# Editing a minibinder against RadC

The starting design is a 67-residue helical minibinder, modelled against the DNA repair protein RadC from Bacillota, or possibly one domain of it.

Target sequence: MNSKKVSSPEDANQIVQTVLDLNNEAVEKFGILTLDSRNVVAGIHVLAIGTLNAELIHPREVFKAAILNNAASIVLFHNHPSGDPTPSEEDIEITQRIVEAGHLMMIEVLDHIITGDGKYCSMAEQGLLNRGQSEPEK

Starting binder: LAEEFLELARALARGEPVDFDGEELVFYYDDDDESPEERYMESSLRLLDMVAADPEDFMRRLRRWRR

Folding the sequences together gives this model.
């Protein structure tokens, strides 16, 4: 039964929360959901553990995992042990770099889900995935 | 530009030198341990490293590179 189809940020959050017990984690974990062409989750991959920053999260490692798992698209995720799922400026910068790399690799980054204390933030809903992608001039 | 990026990756995966905006690029691989598919993946990832190092310069050069 394919119950892991992602049609919304809430679907992605539920999958991450259900499979990875992130609300009880004392450390930050960063990873990806790999999705097939029907947006069904093919895999869940933790890529980094510890305080997250641009030096730990590199687009090369994200897209290596995506390619090896035959992803048509991906959803990024990580947790904030503080319980506050608000993206940091560094979270925004890292996310935008990964989104730009996805455009080149033709593997779309659909969202970045940040969890904290049973809550989540969808960076797609906040307009933070493509900050340099404004409306055309005039 | 994804098309140009991936075409560049394929060319470098074949092990042939490529004239990339006046610079000759060539990537080397272990001949015994990598399939053509693995070389294509590695070429793509090495190009992403170049993007990360100087995104504006890389994209400008990619726009000028055509075949």
């Amino acid at each position: 039964m394919n119950s892991k189809k992602v049609s919304s940020p809430e679907d992605a959050n539920q999958i991450v929360q259900t499979v990875l017990d992130l609300n009880n984690e004392a450390v930050e974990k960063f990873g990806i959901l790999t999705l097939d062409s029907r947006n069904v989750v093919a895999g869940i991959h933790v890529l980094a553990i510890g305080t997250l920053n641009a030096e730990l999260i590199h687009p090369r490692e994200v897209f290596k995992a995506a390619i090896l798992n035959n992803a048509a698209s991906i959803v990024l995720f990580h947790n904030h042990p503080s319980g506050d799922p608000t993206p940091s400026e560094e979270d925004i910068e890292i996310t935008q770099r990964i989104v730009e790399a996805g455009h080149l690799m033709m593997i779309e980054v659909l969202d970045h889900i940040i969890t904290g204390d049973g809550k989540y933030c969808s960076m797609a809903e906040q307009g933070l995935l493509n900050r340099g992608q404004s409306e055309p001039e005039k | 530009l994804a098309e140009e990026f991936l075409e560049l990756a394929r060319a470098l995966a074949r092990g042939e030198p490529v004239d990339f905006d006046g610079e000759e690029l060539v990537f080397y691989y272990d001949d015994d341990d990598e399939s053509p598919e693995e070389r294509y993946m590695e070429s793509s990832l090495r190009l992403l490293d170049m993007v990360a190092a100087d995104p504006e310069d890389f994209m400008r050069r990619l726009r000028r590179w055509r075949r």

The binder's second helix makes most of the contacts. Its Leu45 lies against target Arg60, Phe63 and Lys64, while its Glu42 and Asp49 form salt bridges with Arg60. Binder Met41 meets target Ile67 and Leu68, and binder Leu48 meets Phe63, Ala101 and Met105. From the first helix, Ala2, Phe5 and Leu6 cover the target's greasy stretch of Leu104, Met105 and Met106.

All structures and binding changes here are computed, and none is confirmed by measurement. Each variant is built on and compared with the working design, the best one so far.

## 1. Position 51

Problem: How would you describe the impact of p.Val51Tyr, in the second helix, on binding?

Solution: Positive, by prediction. Valine touches only target Leu104. Tyrosine keeps that contact and also reaches target Glu100, resting against it and forming a hydrogen bond. A ring tipped with a hydroxyl seems to suit this spot, where greasy and polar surfaces meet. Tyr51 enters the working design.

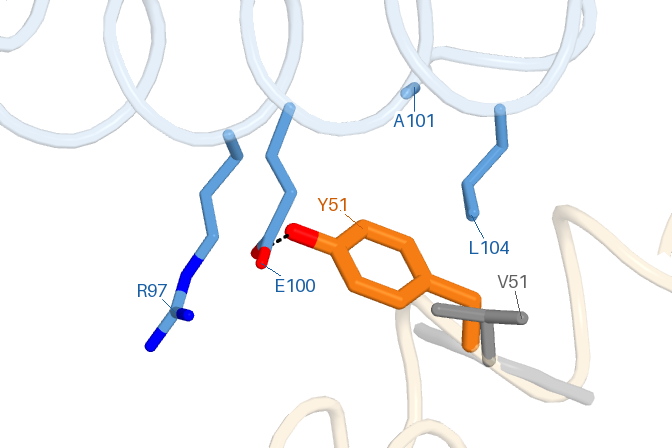
The p.Val51Tyr edit near Arg97, Glu100, Ala101 and Leu104, with the old side chain gray, the new one orange and target residues blue. Only one of the repeated predictions is pictured each time, with dashes for its possible hydrogen bonds; the description keeps to bonds found in a majority of the models.

## 2. Positions 45 and 49

Problem: Would you expect p.Leu45Lys with p.Asp49Asn to destabilise the complex?

Solution: Yes, it is predicted to be much less stable, with no reliable binding arrangement. Lysine brings positive charge toward target Arg60 and Lys64, and asparagine lacks the charge for Asp49's salt bridge. Either could be responsible, and both are dropped.

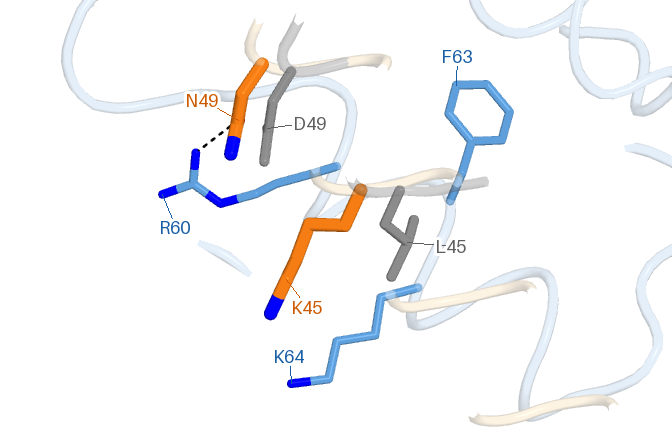
The p.Leu45Lys and p.Asp49Asn edits beside target Arg60, Phe63 and Lys64.

## 3. Position 45

Problem: Would p.Leu45Asp alone be worth keeping?

Solution: No, predicted binding declines sharply, and the binder cannot be placed with confidence. An acid might seem a good partner for target Arg60 and Lys64. But their long side chains have greasy stems, and leucine probably earns its place by covering these and Phe63.

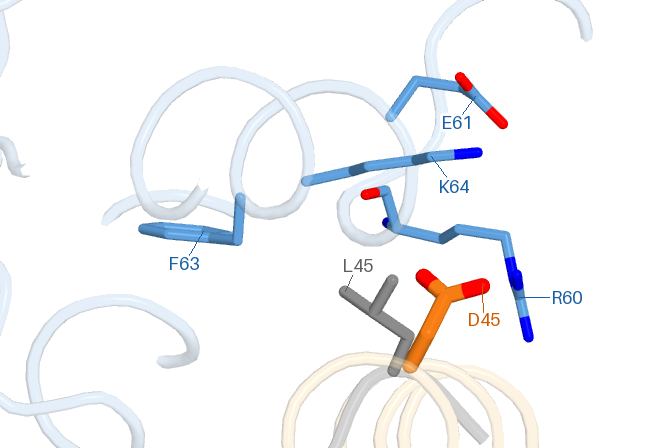
The p.Leu45Asp variant laid onto the earlier design's pose, with target Arg60, Glu61, Phe63 and Lys64.

## 4. Position 52

Problem: With p.Ala52Ser, would the binder hold on more firmly?

Solution: No, about as firmly as before in the model. Alanine rests on target Pro59, whereas serine only grazes it. This contact seems to contribute little, and Ala52 stays.

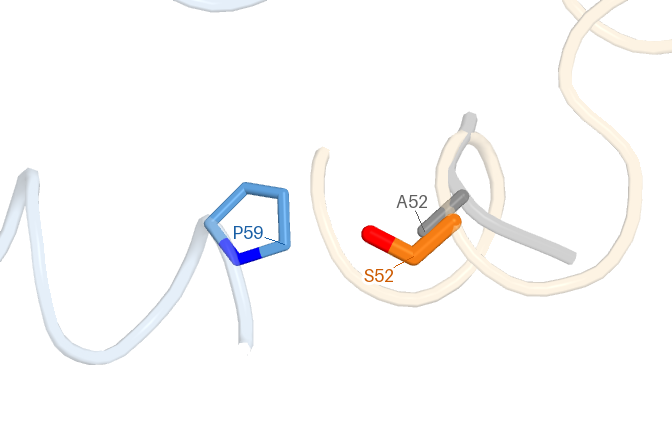
The p.Ala52Ser edit beside target Pro59.

## 5. Position 46

Problem: Would p.Arg46Tyr, in the second helix, help or hurt the interaction?

Solution: Hurt, the prediction says. Both side chains merely brush target Arg60. Elsewhere, binder Tyr51 gains target Ala101 while binder Leu6 loses Met106, but these shifts do not clearly explain the decline. Arg46 stays.

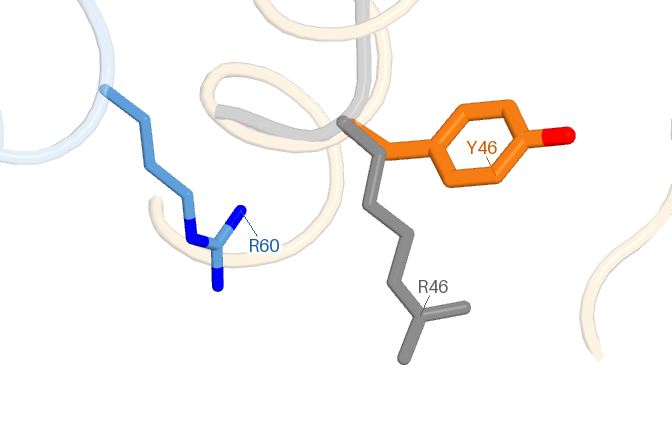
The p.Arg46Tyr edit near target Arg60.

## 6. Position 11

Problem: If we introduce p.Ala11Lys in the first helix, should the binder improve?

Solution: Yes, improvement is expected. Neither residue makes lasting contact with the target, so the contacts offer no explanation. Lys11 is carried forward.

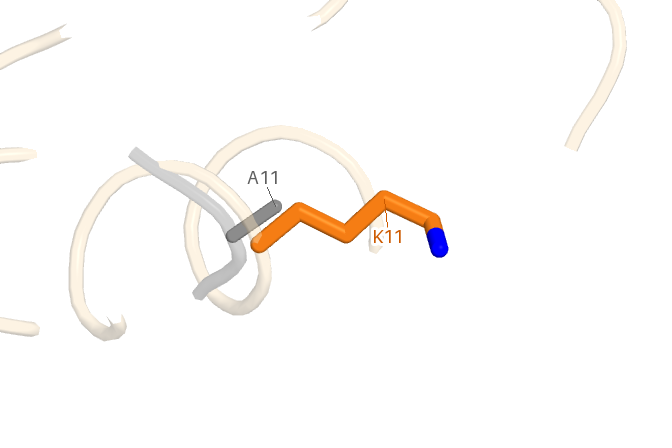
The p.Ala11Lys edit, with no target residue close enough to draw.

## 7. Position 44

Problem: How would you describe the effect of p.Ser44Tyr on binding?

Solution: Negative, most likely. Tyrosine touches target Met105 as serine does, but binder Leu45 loses Phe63, and binder Leu48 loses Pro59 and Ala101. The ring may be too bulky to let the second helix settle. The edit is discarded.

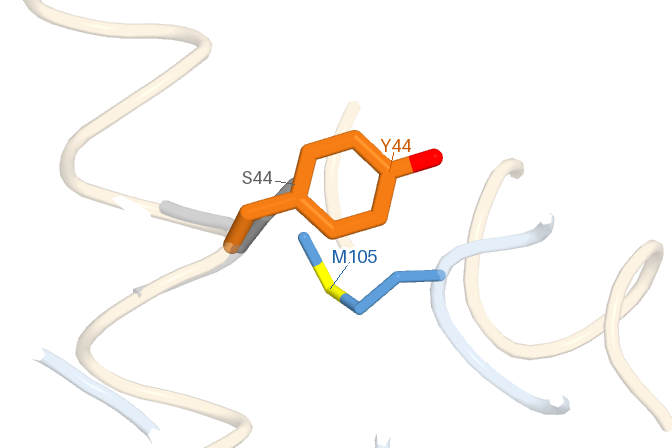
The p.Ser44Tyr edit beside target Met105.

## 8. Positions 43 and 44

Problem: Would you expect p.Ser43Ala with p.Ser44Gln to destabilise the complex?

Solution: No, it is likely stabilised. Gln44 keeps the contact with target Met105, and position 43 stays off the interface. Binder Leu45 loses Phe63 and binder Ala52 loses His58, so added contacts do not explain the gain. Both new residues favor helices more than serine does, which may help. The pair joins the working design, with neither credited alone.

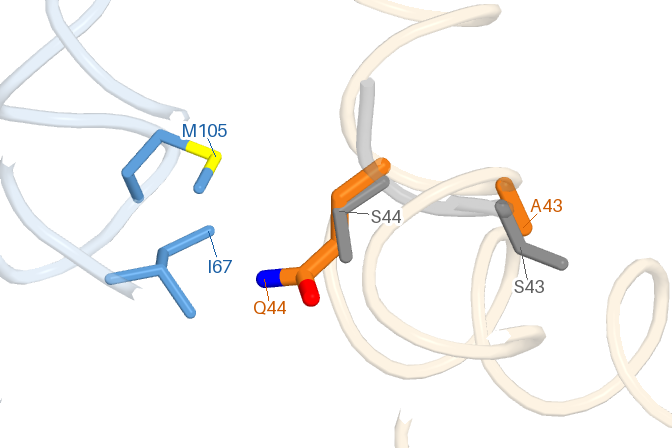
The p.Ser44Gln and p.Ser43Ala edits, with target Ile67 and Met105.

## 9. Positions 6, 29 and 34

Problem: Would p.Leu6Met, p.Tyr29Phe and p.Glu34Leu together be worth keeping?

Solution: Not especially; predicted binding barely changes. Met6 adds target Met105 to leucine's contact with Met106, while the two loop positions have no steady partner before or after. The working design is unchanged.

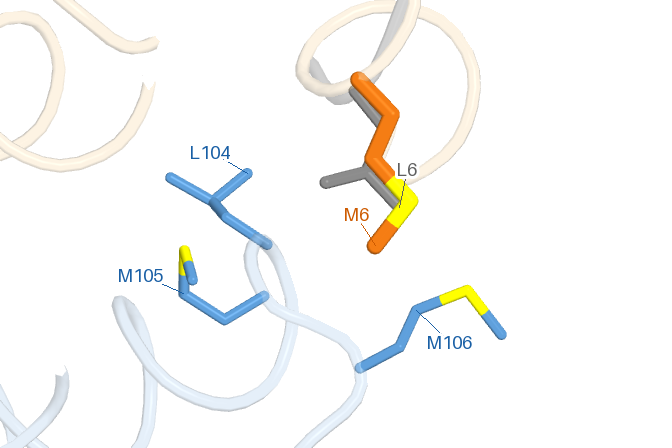
The p.Leu6Met edit near target Leu104, Met105 and Met106.

## 10. Positions 42 and 45

Problem: Would p.Glu42Lys with p.Leu45Asp give a firmer hold?

Solution: No, a far weaker one is predicted, with no trustworthy placement. Lys42 would face target Arg60 with a like charge in place of a salt bridge. Since Asp45 already fares very badly alone, lysine's share is unknown. Neither is kept.

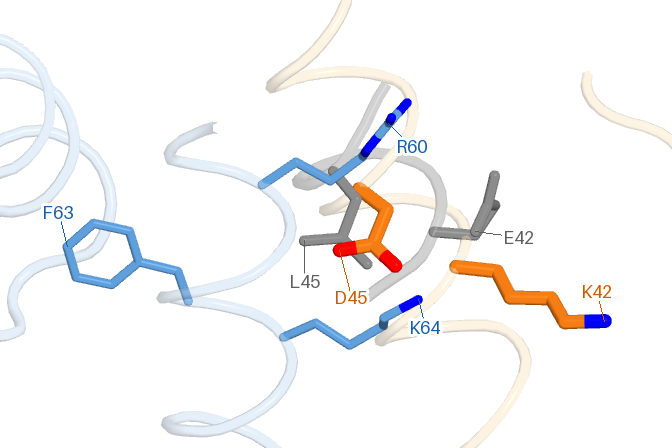
The p.Leu45Asp and p.Glu42Lys edits beside target Arg60, Phe63 and Lys64.

## 11. Positions 44, 45 and 52

Problem: Would p.Gln44Ile, p.Leu45Tyr and p.Ala52Phe help or hurt?

Solution: Hurt, and badly, in a prediction that finds no dependable fit. The original residues touch target Met105, Arg60 and Lys64, and Pro59. Two rings and a branched side chain may crowd this face of the helix, though no single edit can be blamed. All are dropped.

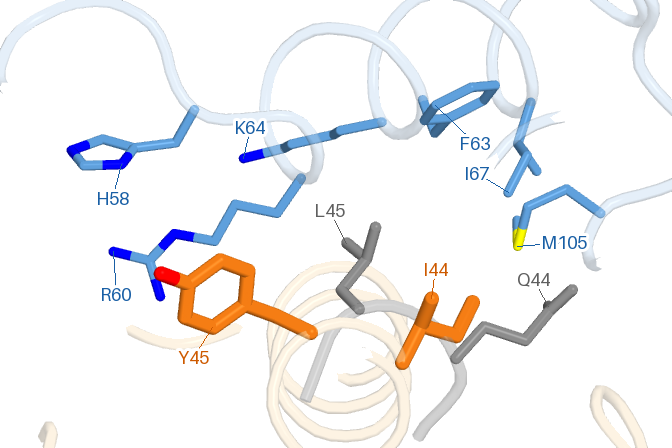
The p.Leu45Tyr and p.Gln44Ile edits, with target His58, Arg60, Phe63, Lys64, Ile67 and Met105.

## 12. Positions 6 and 45

Problem: If we introduce p.Leu6Phe and p.Leu45Val, should we expect improvement?

Solution: No, expect a steep decline, with the modelled placement uncertain. Valine is greasy but may be too short to cover target Arg60 and Lys64, and phenylalanine could sit awkwardly on Met106. Both leucines stay.

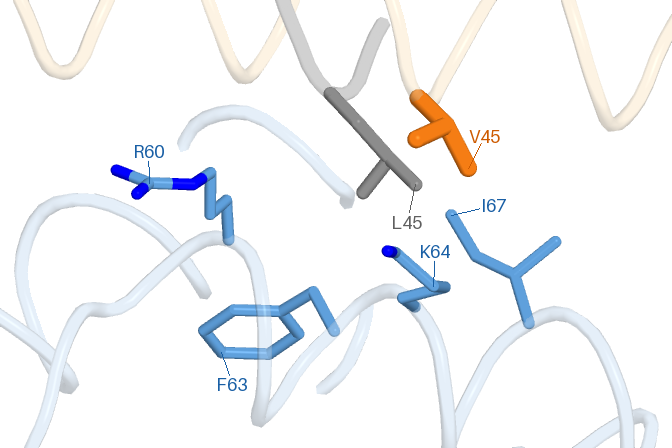
The p.Leu45Val edit near target Arg60, Phe63, Lys64 and Ile67.

## 13. Positions 1 and 45

Problem: How would you describe the impact of p.Leu1Phe with p.Leu45Met?

Solution: Strongly negative, by prediction. At the binder's tip, either residue only skims target Leu104. Met45 keeps Arg60 and Lys64 and adds Phe63, while binder Tyr51 gains Leu104 and binder Met59 loses Glu100. These contacts hardly explain so large a fall. Leucine's particular shape may matter, but it is not tested alone here. The pair is discarded.

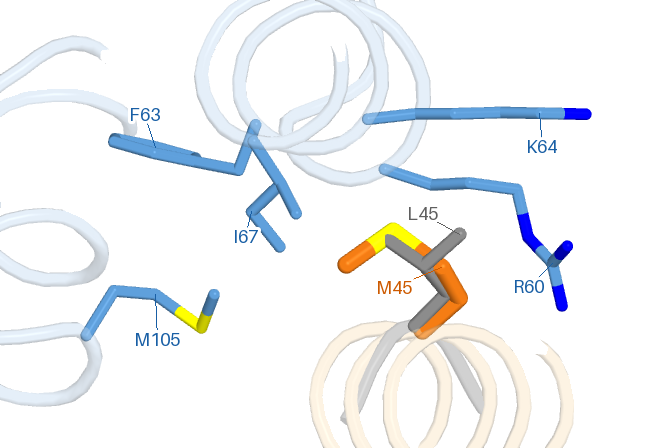
The p.Leu45Met edit among target Arg60, Phe63, Lys64, Ile67 and Met105.

## 14. Positions 44 and 52

Problem: Would you expect p.Gln44Trp with p.Ala52Val to destabilise the complex?

Solution: Yes, severely, in the model. Trp44 touches target Ile67 as well as Met105, and Val52 still meets Pro59. However, binder Tyr51 trades its packing and backbone hydrogen bond with target Arg97 for contacts with Ala101 and Leu104, and binder Ala2 loses Leu104. The extra bulk plausibly shifts the binder. Neither edit is kept.

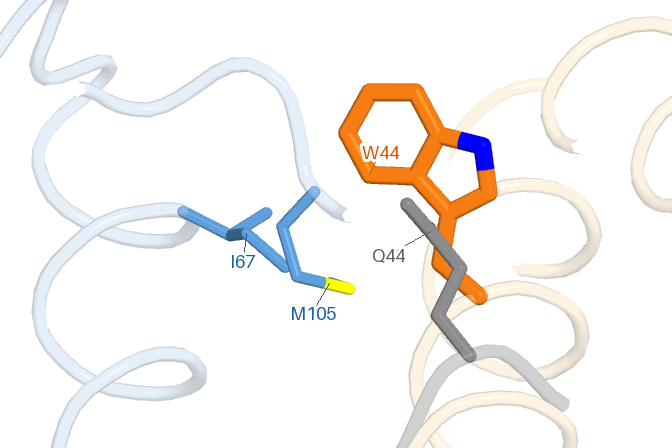
The p.Gln44Trp edit beside target Ile67 and Met105.

## 15. Position 42

Problem: Would p.Glu42Gln be worth adopting?

Solution: No, predicted binding declines. The salt bridge to target Arg60 becomes a hydrogen bond from a neutral side chain of similar size, which suggests that the charge matters. Binder Leu48 also loses Pro59 and Tyr51 its packing on Arg97, while Ala52 gains His58. Glu42 stays.

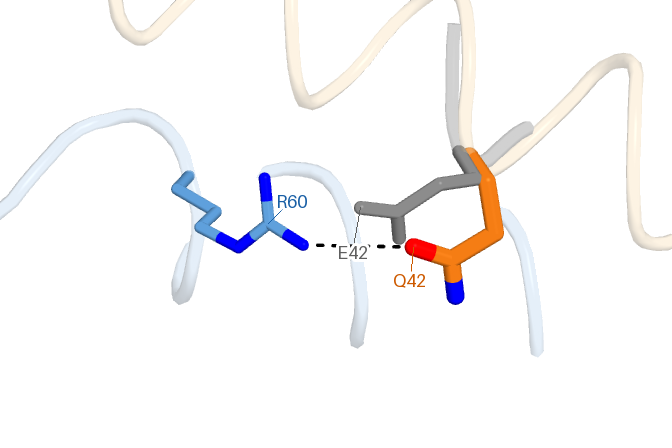
The p.Glu42Gln edit beside target Arg60.

## 16. Positions 6, 32 and 40

Problem: With p.Leu6Met, p.Asp32Glu and p.Tyr40Phe, would the binder hold on more firmly?

Solution: Yes, more firmly, as computed. Met6 again spans target Met105 and Met106, while loop position 32 and helix position 40 make no sustained target contact. The same methionine brings no net gain in variant 9, so it cannot simply take the credit. All three are carried forward.

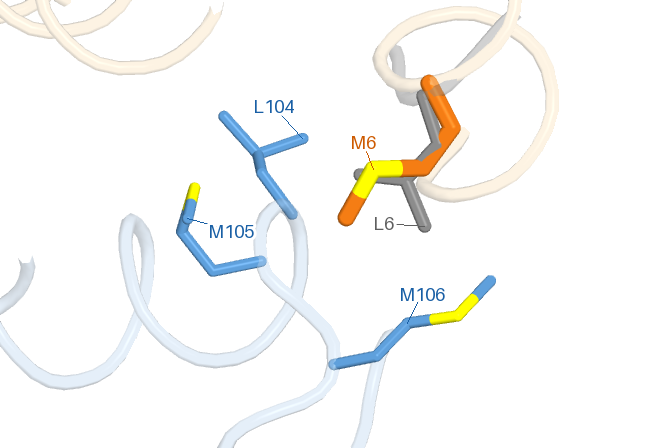
The p.Leu6Met edit alongside target Leu104, Met105 and Met106.

## 17. Position 2

Problem: Would p.Ala2Ser help or hurt the interaction?

Solution: Neither, really, according to the prediction. Serine touches target Leu104 and Met106 just as alanine does, so either small residue seems to fit. Ala2 stays.

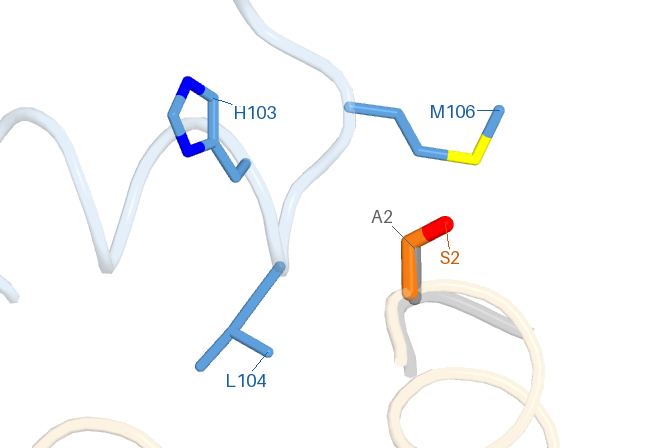
The p.Ala2Ser edit near target His103, Leu104 and Met106.

## What this target wants

The best design is variant 16, predicted to bind far better than the start, with a confidently modelled interface. It carries p.Leu6Met, p.Ala11Lys, p.Asp32Glu, p.Tyr40Phe, p.Ser43Ala, p.Ser44Gln and p.Val51Tyr.

Final binder: LAEEFMELARKLARGEPVDFDGEELVFYYDDEDESPEERFMEAQLRLLDMYAADPEDFMRRLRRWRR

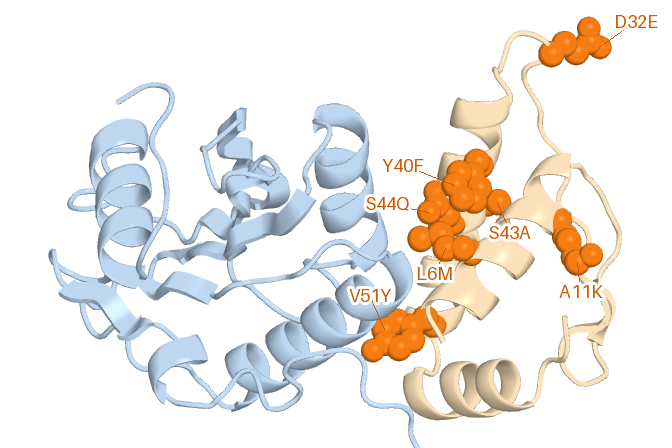
The final complex, with the target pale blue, the binder pale orange and side chains that differ from the start as orange spheres.

The predictions favor leucine at binder position 45, against target Arg60 and Lys64. Every variant replacing it fares far worse, although only aspartate is tested alone. They also favor acids around Arg60, with direct evidence for Glu42 and less for Asp49. At position 51 they favor tyrosine, which hydrogen bonds to target Glu100 and the backbone of Arg97.

Binder Phe5, Met6, Leu48 and Met59 supply greasy cover around target Leu104 to Met106, and Met41 covers Ile67 and Leu68. Of these, only position 6 is varied. Small residues suffice at positions 2 and 52, and slender glutamine is accommodated at 44.

The predictions argue against aromatic rings at 44, tyrosine at 46, charge at 45 and removing the charge at 42.